# Tuning a nanobody against a bacterial Rieske domain-containing protein

The target, a bacterial Rieske domain-containing protein: MERDVRVGVGAVPDGGALVVPVDAELTLAVFRLGERFYAVDNACPHKGGPLAEGAVEGTVVTCPWHGFTVDLGTGRCPRNPWLRVRTFAVAREDDTLRIVIPTGP

The starting nanobody binder, numbered sequentially along its chain: QVQLVESGGGLVQPGGSLRLSCAASGSTSKLNLMGWYRQAPGEQRESVASMTSVGVTSYADSVKGRFTISRDNAKNTVALQMNSLKPEDTAVYYCHAAEMRRHRLTNYWGQGTQVTVSS

A model of the two together, with the target as the first chain:
């Protein structure tokens, strides 16, 4: 019921994100903020804009299309709390990030 | 347009191995994602393994440790080495590729190749 995604730590730009297509339906945005990593659905919940291209302040990313904000840690949208983005736990194993994606019920 | 051609399916005994291969043609740029799906009768198609053009891999838990995905970006080919095959691996296996343009994935599918694991 899960998928195991492996990403090299060095592939994620510090202060930015790596776009990681996983399958036909899901593309991740994998962010690095110092020693912390976050993985979220790259599609902004507003209109599908690319969160990976957004500016980050603290743990909040701003989508470049319409300025929609998403908290990377919780997936919640501070200005629209009924919307959220899927988030995925990221574990670091040496130089590799491990991201587990639930695929079913 | 991208066309995908699979090969390597067949009948094999439990515990055996097969290697699937898929070549993409018609594309002039690297495909951002290549991988494999499978579908058994009466079930939904499921992702088995994928690899991005920069080497990020993904595996379904049911195949992790038994299957290995590899790509040759210069040739636009992807392969799936399937070891320790089980009857539960019996399915039609489809090559999948995706190209990202303007922040959207365009998905391409092969015709499928049958893998049967039986005594």
């Amino acid at each position: 019921m899960e998928r195991d995604v492996r990403v090299g730590v060095g592939a994620v730009p510090d202060g930015g994100a790596l776009v990681v297509p996983v399958d036909a339906e899901l593309t991740l945005a994998v962010f690095r903020l110092g020693e912390r990593f976050y993985a979220v659905d790259n599609a902004c919940p507003h209109k599908g804009g690319p969160l990976a291209e957004g500016a980050v302040e603290g743990t909040v990313v701003t989508c470049p299309w319409h300025g929609f904000t998403v908290d990377l840690g919780t997936g919640r949208c501070p200005r629209n709390p009924w919307l959220r983005v899927r988030t995925f736990a990221v574990a670091r194993e040496d130089d590799t990030l491990r991201i587990v994606i639930p695929t079913g019920p | 347009q991208v066309q995908l051609v699979e090969s390597g399916g067949g009948l094999v005994q439990p515990g055996g191995s097969l290697r699937l291969s898929c070549a993409a043609s018609g594309s002039t740029s690297k495909l951002n994602l290549m991988g494999w799906y499978r579908q058994a009768p009466g079930e939904q198609r499921e992702s088995v393994a994928s690899m991005t053009s920069v080497g990020v891999t993904s595996y379904a838990d049911s195949v992790k440790g038994r299957f290995t995905i590899s790509r040759d970006n210069a040739k636009n080919t992807v392969a799936l080495q399937m070891n320790s095959l089980k009857p539960e691996d019996t399915a039609v296996y489809y090559c999948h590729a995706a190209e990202m343009r303007r922040h959207r994935l365009t998905n391409y599918w092969g015709q499928g190749t049958q893998v049967t694991v039986s005594s």

All structures and changes in binding here are computed predictions, none confirmed by measurement.

## Design 1

The binder's Tyr59, in CDR2, makes a backbone-to-backbone hydrogen bond with target Asp4. Would phenylalanine in place of Tyr59 disrupt binding?

No, predicted binding looks undisturbed. Phe59 keeps the bond, which needs no side-chain hydroxyl. The starting design remains our template, the best so far and the basis for the next substitution.

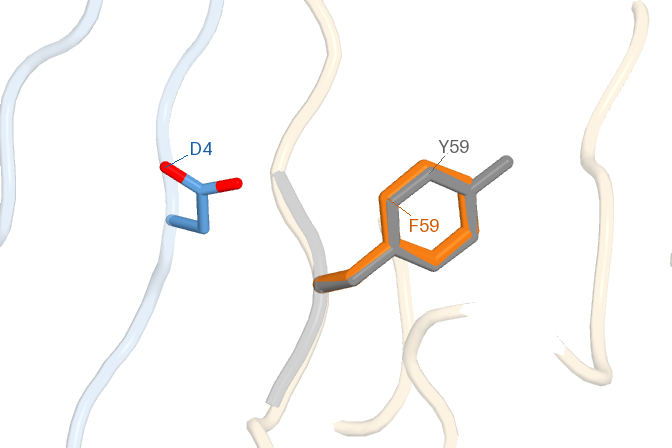
Phenylalanine (orange) in place of Tyr59 (gray), with target Asp4 (blue). Here and below, any dashes link polar atoms that lie close in one sampled model; the discussion ignores those that don't recur across predictions.

## Design 2

In CDR1, the binder's Leu33 rests against target Pro21 and Asp23. What happens with aspartate in place of Leu33?

Predicted binding falls steeply, so we keep the template. No reliable complex emerges; presumably a carboxylate suits neither the nonpolar proline nor the acidic Asp23.

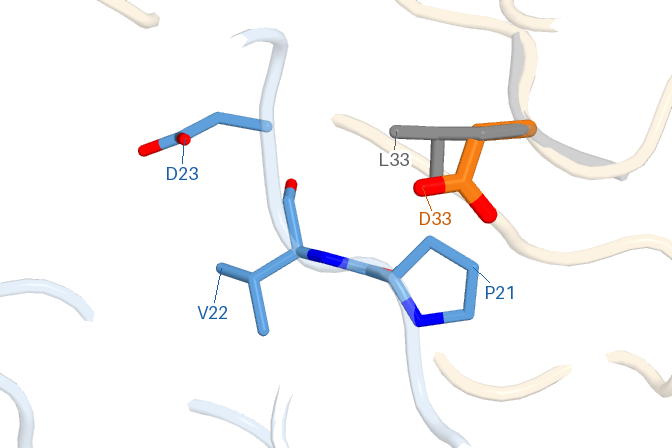
Aspartate in place of Leu33, overlaid on the template's pose, with target Pro21, Val22 and Asp23.

## Design 3

The binder's Lys30, also in CDR1, makes no lasting contact. What would you predict for isoleucine in place of Lys30?

Essentially no change in computed engagement, and the template stays. Ile30 finds no steady partner either, suggesting that this position lies outside the interface.

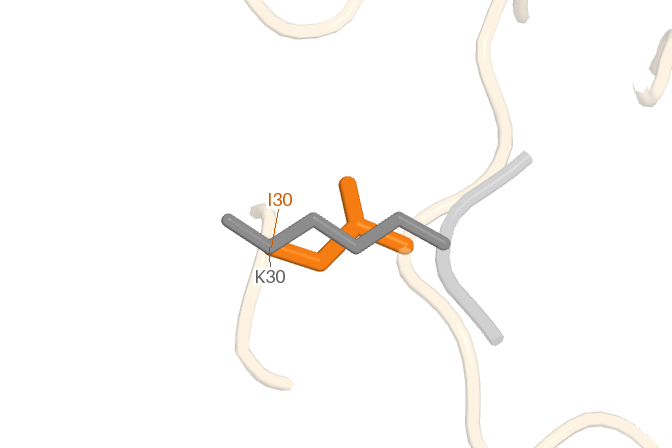
Isoleucine in place of Lys30, with no target residue near enough to draw.

## Design 4

In CDR3, the binder's Leu105 grazes target Pro21, Asp23, Ala24 and Thr27. Is binding lower or higher with glutamate in place of Leu105?

Much lower, by prediction, and we discard it. The binder's placement becomes uncertain. Even a light contact may be a costly place for negative charge when Asp23 is nearby.

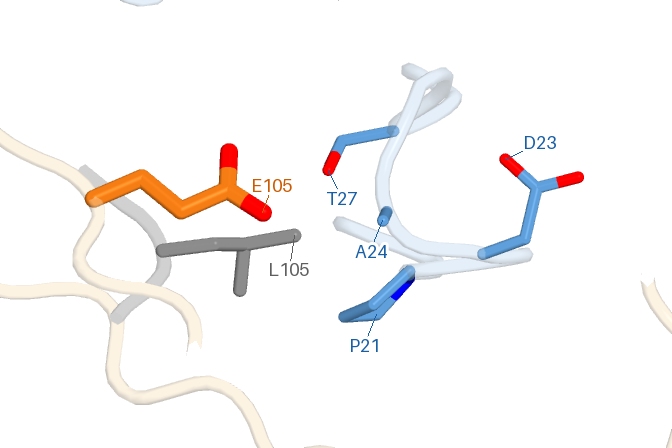
Glutamate in place of Leu105, with target Pro21, Asp23, Ala24 and Thr27.

## Design 5

The binder's Ser50, in CDR2, hydrogen-bonds to the backbone of target Val22. How should phenylalanine in place of Ser50 compare with the template?

Binding is expected to be severely impaired, so the template stands. No convincing arrangement appears, perhaps because the ring cannot fit where serine does.

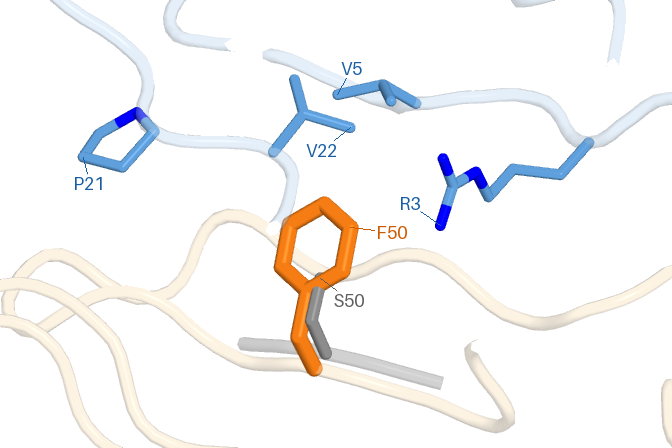
Phenylalanine in place of Ser50, with target Arg3, Val5, Pro21 and Val22.

## Design 6

Return to the binder's Leu33, lying against target Pro21 and Asp23. Would methionine in place of Leu33 disrupt binding?

Yes, modelled binding is badly disrupted, and leucine stays. There is no dependable structure to inspect, but hydrophobicity alone seems insufficient: leucine's branched shape may matter too.

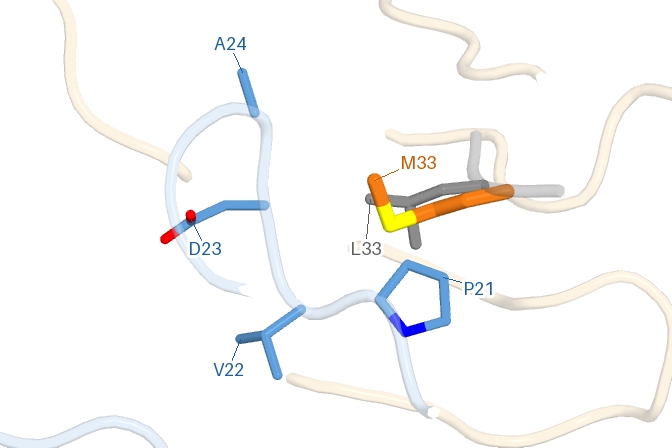
Methionine in place of Leu33, with target Pro21, Val22, Asp23 and Ala24.

## Design 7

The binder's Thr52, in CDR2, only brushes target Pro21. What happens with phenylalanine in place of Thr52?

Predicted binding goes down, so we keep threonine. The ring meets target Val20 and Pro21, and binder Met100 reaches Pro21. However, binder Val56 loses target Val7 and Val20, while binder Ser47 trades packing against target Arg3 for a backbone hydrogen bond. The new contacts apparently fail to repay those displaced.

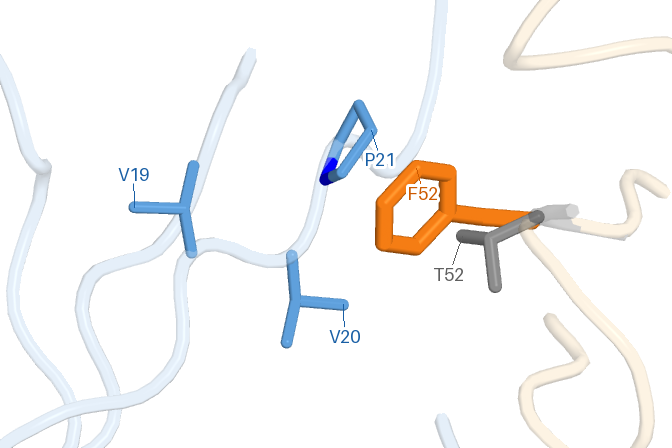
Phenylalanine in place of Thr52, with target Val19, Val20 and Pro21.

## Design 8

The binder's Ser58, in CDR2, hydrogen-bonds to target Arg3. What consequence do you expect from tryptophan in place of Ser58?

Far weaker predicted engagement, leaving the template unchanged. The complex is poorly defined, possibly because the indole is too bulky.

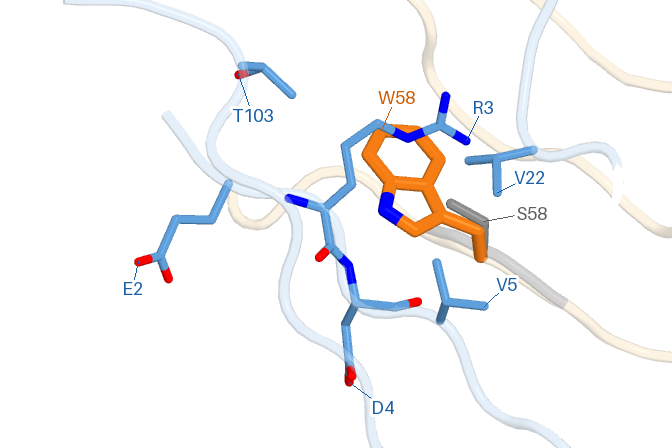
Tryptophan in place of Ser58, overlaid on the template's pose, with target residues including Arg3, Val5 and Val22.

## Design 9

Take the same serine, bonded to target Arg3. Is binding lower or higher with arginine in place of Ser58?

Far lower in the prediction, so we set it aside. No clear binding mode emerges. A long, positive side chain could both crowd the site and repel Arg3.

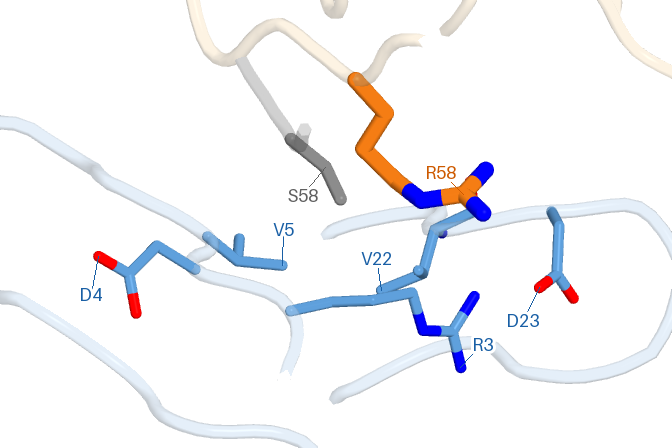
Arginine in place of Ser58, with target residues including Arg3, Val5 and Val22.

## Design 10

Serine's partner, target Arg3, is positively charged. How should aspartate in place of Ser58 fare against the template?

Computed binding is greatly impaired, and the template holds. Without a trustworthy structure we can only infer why: target Asp4, Val5 and Val22 are also nearby, and may make a carboxylate unwelcome.

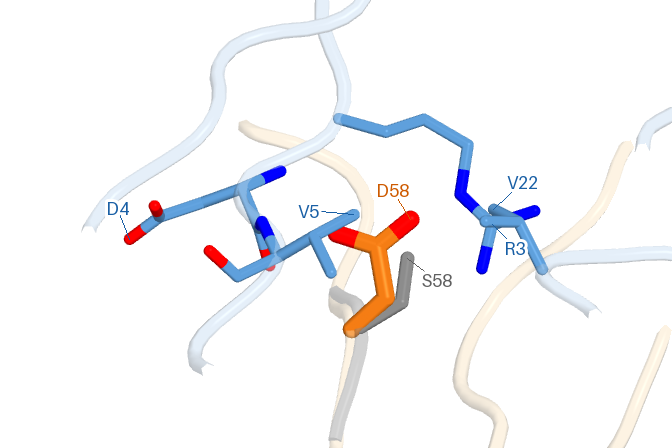
Aspartate in place of Ser58, overlaid on the template's pose, with target Arg3, Asp4, Val5 and Val22.

## Design 11

A hydrocarbon side chain cannot reproduce serine's hydrogen bond to target Arg3. Would isoleucine in place of Ser58 disrupt binding?

No, it greatly enhances predicted binding, and this design becomes the template. Ile58 nestles against target Arg3, Val5 and Val22, and binder Thr52 settles onto target Pro21. Binder Ser47 lets go of Arg3, and binder Ser50 loses its bond to Val22. Filling a largely nonpolar patch seems to outweigh those losses.

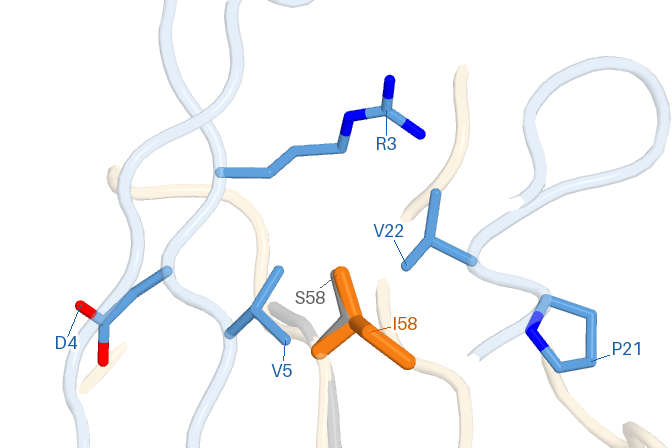
Isoleucine in place of Ser58, with target residues including Arg3, Val5 and Val22.

## Design 12

The binder's Ile58 now touches target Arg3, Val5 and Val22. What happens with leucine in place of Ile58?

Predicted binding drops sharply, so isoleucine stays. The binder cannot be placed reliably. Since these residues are isomers, the site probably selects for shape, including isoleucine's branch close to the backbone.

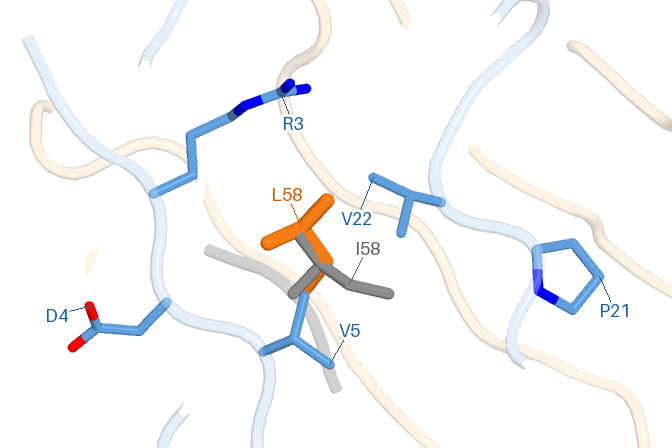
Leucine in place of Ile58, with target residues including Arg3, Val5 and Val22.

## Design 13

In this template, the binder's Leu33 contacts target Pro21, Val22 and Asp23. What would you predict for glutamate in place of Leu33?

Much weaker modelled engagement, with no well-defined complex, and we retain leucine. Charge may contribute, but methionine also fares badly, so losing leucine's fit is the likelier common cause.

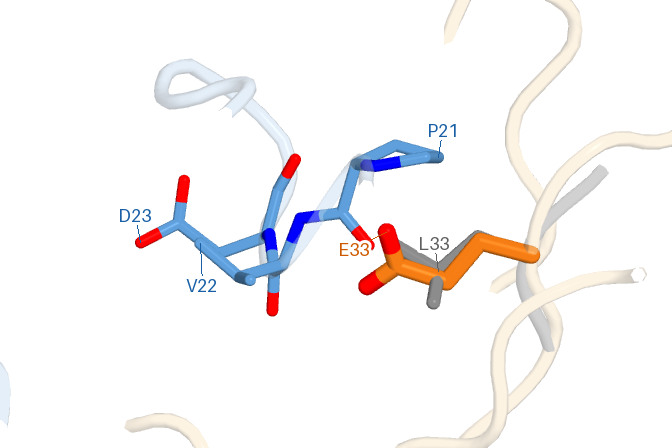
Glutamate in place of Leu33, overlaid on the template's pose, with target Pro21, Val22 and Asp23.

## Design 14

The binder's His103, in CDR3, leans on target Pro50 and hydrogen-bonds to target Glu53. Is binding lower or higher with glycine in place of His103?

It is predicted to be much lower, so histidine stays. Gly103 holds neither contact, although binder Met100 picks up target Pro21. Removing the side chain probably costs an anchor and loosens the loop.

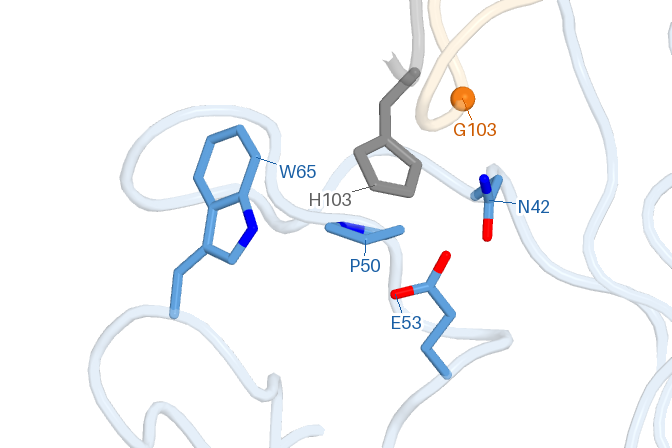
Glycine in place of His103, with target Asn42, Pro50, Glu53 and Trp65.

## Design 15

The binder's Asn107, in CDR3, touches target Ala24 and hydrogen-bonds to its backbone. How should threonine in place of Asn107 compare with the template?

Expected binding is strongly impaired, and we keep asparagine. Thr107 makes no persistent contact. Binder Tyr37 also loses its bond to Ala24, and binder Leu33 loses target Val22 and Asp23, though binder Met100 gains target Thr27. Asparagine may hold this target loop in position for its neighbours.

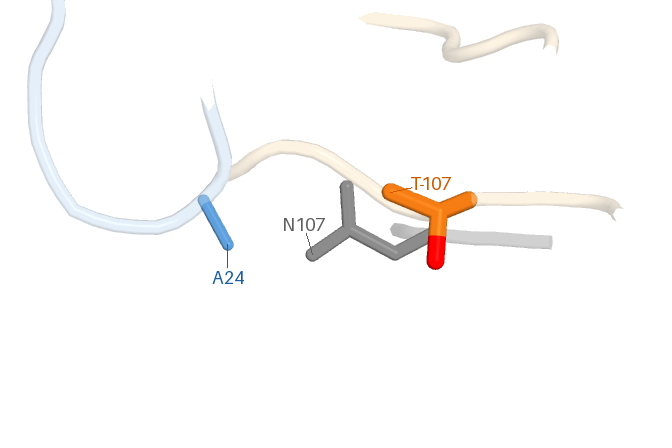
Threonine in place of Asn107, with target Ala24.

## Design 16

The binder's Tyr59 still pairs with target Asp4, backbone to backbone. Would glutamine in place of Tyr59 disrupt binding?

No, predicted binding improves, and this becomes the template. The backbone bond persists. In the binder's framework, Trp109 gains contact with target Ala24, while Lys64 stops packing against Asp4. These shifts do not clearly explain the gain.

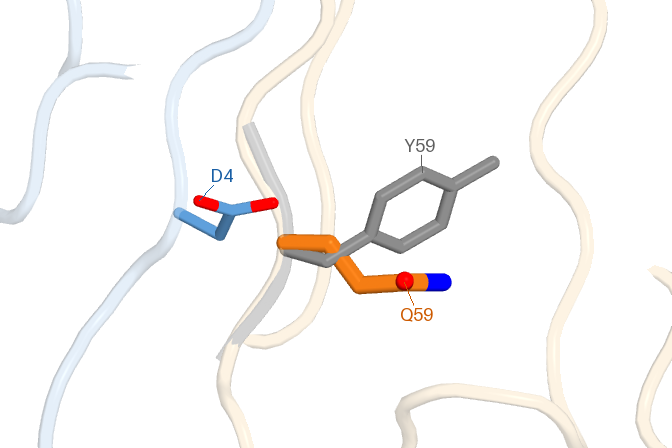
Glutamine in place of Tyr59, with target Asp4.

## Design 17

The binder's Asn32, in CDR1, just skims target Pro21. What happens with tyrosine in place of Asn32?

Computed binding falls a long way, and the template is unchanged. No credible complex forms. The ring might crowd the interface or reshape CDR1, but the cause is unresolved.

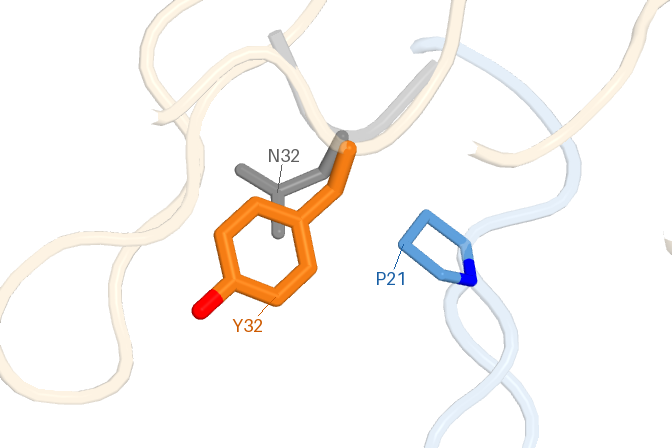
Tyrosine in place of Asn32, with target Pro21.

## Design 18

The binder's Met100, in CDR3, lies against target Val19. What do you expect from isoleucine in place of Met100?

Stronger predicted engagement, and we carry it forward. Ile100 sits against target Pro21, while binder Leu105 shifts from Pro21 to target Glu25. The shorter, stiffer side chain may fit the proline ring better.

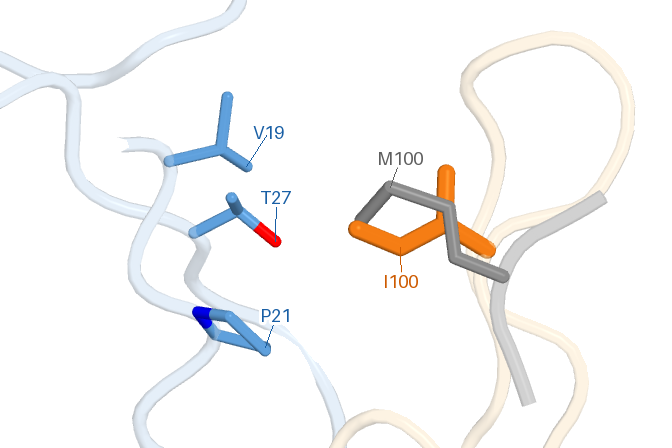
Isoleucine in place of Met100, with target Val19, Pro21 and Thr27.

## What does this target want?

The best design has isoleucine in place of Ser58, glutamine in place of Tyr59 and isoleucine in place of Met100. Its interface is confidently modelled, and its predicted binding is far better than the starting design's.

Its sequence: QVQLVESGGGLVQPGGSLRLSCAASGSTSKLNLMGWYRQAPGEQRESVASMTSVGVTIQADSVKGRFTISRDNAKNTVALQMNSLKPEDTAVYYCHAAEIRRHRLTNYWGQGTQVTVSS

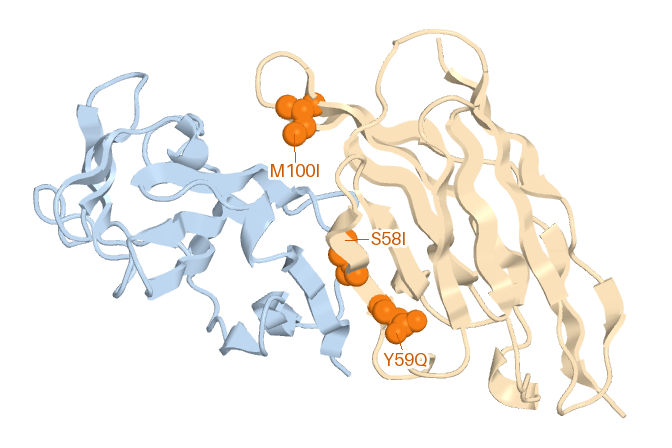
The final complex, with the target pale blue, the binder pale orange and the substituted side chains as orange spheres.

The predictions favor backbone pairing supported by closely fitted nonpolar side chains. Binder Thr57, Gln59 and Asp61 bond to the backbone of target Arg6, Asp4 and Glu2, respectively, with glutamine preferred over either aromatic residue tried at 59. Position 58 wants isoleucine against target Arg3, Val5 and Val22. Around target Pro21, the binder does best with leucine at 33, threonine at 52 and isoleucine at 100.

They also favor keeping binder Asn107, which joins binder Tyr37 in bonding to the backbone of target Ala24, and binder His103, which ends up against target Pro50 and Trp65.

They disfavor acidic side chains at binder positions 33 and 105, either charge at 58, large rings at 32, 50, 52 and 58, and shortening the side chains at 103 and 107. Even conservative substitutions, such as methionine at 33 or leucine at 58, carry a heavy predicted cost.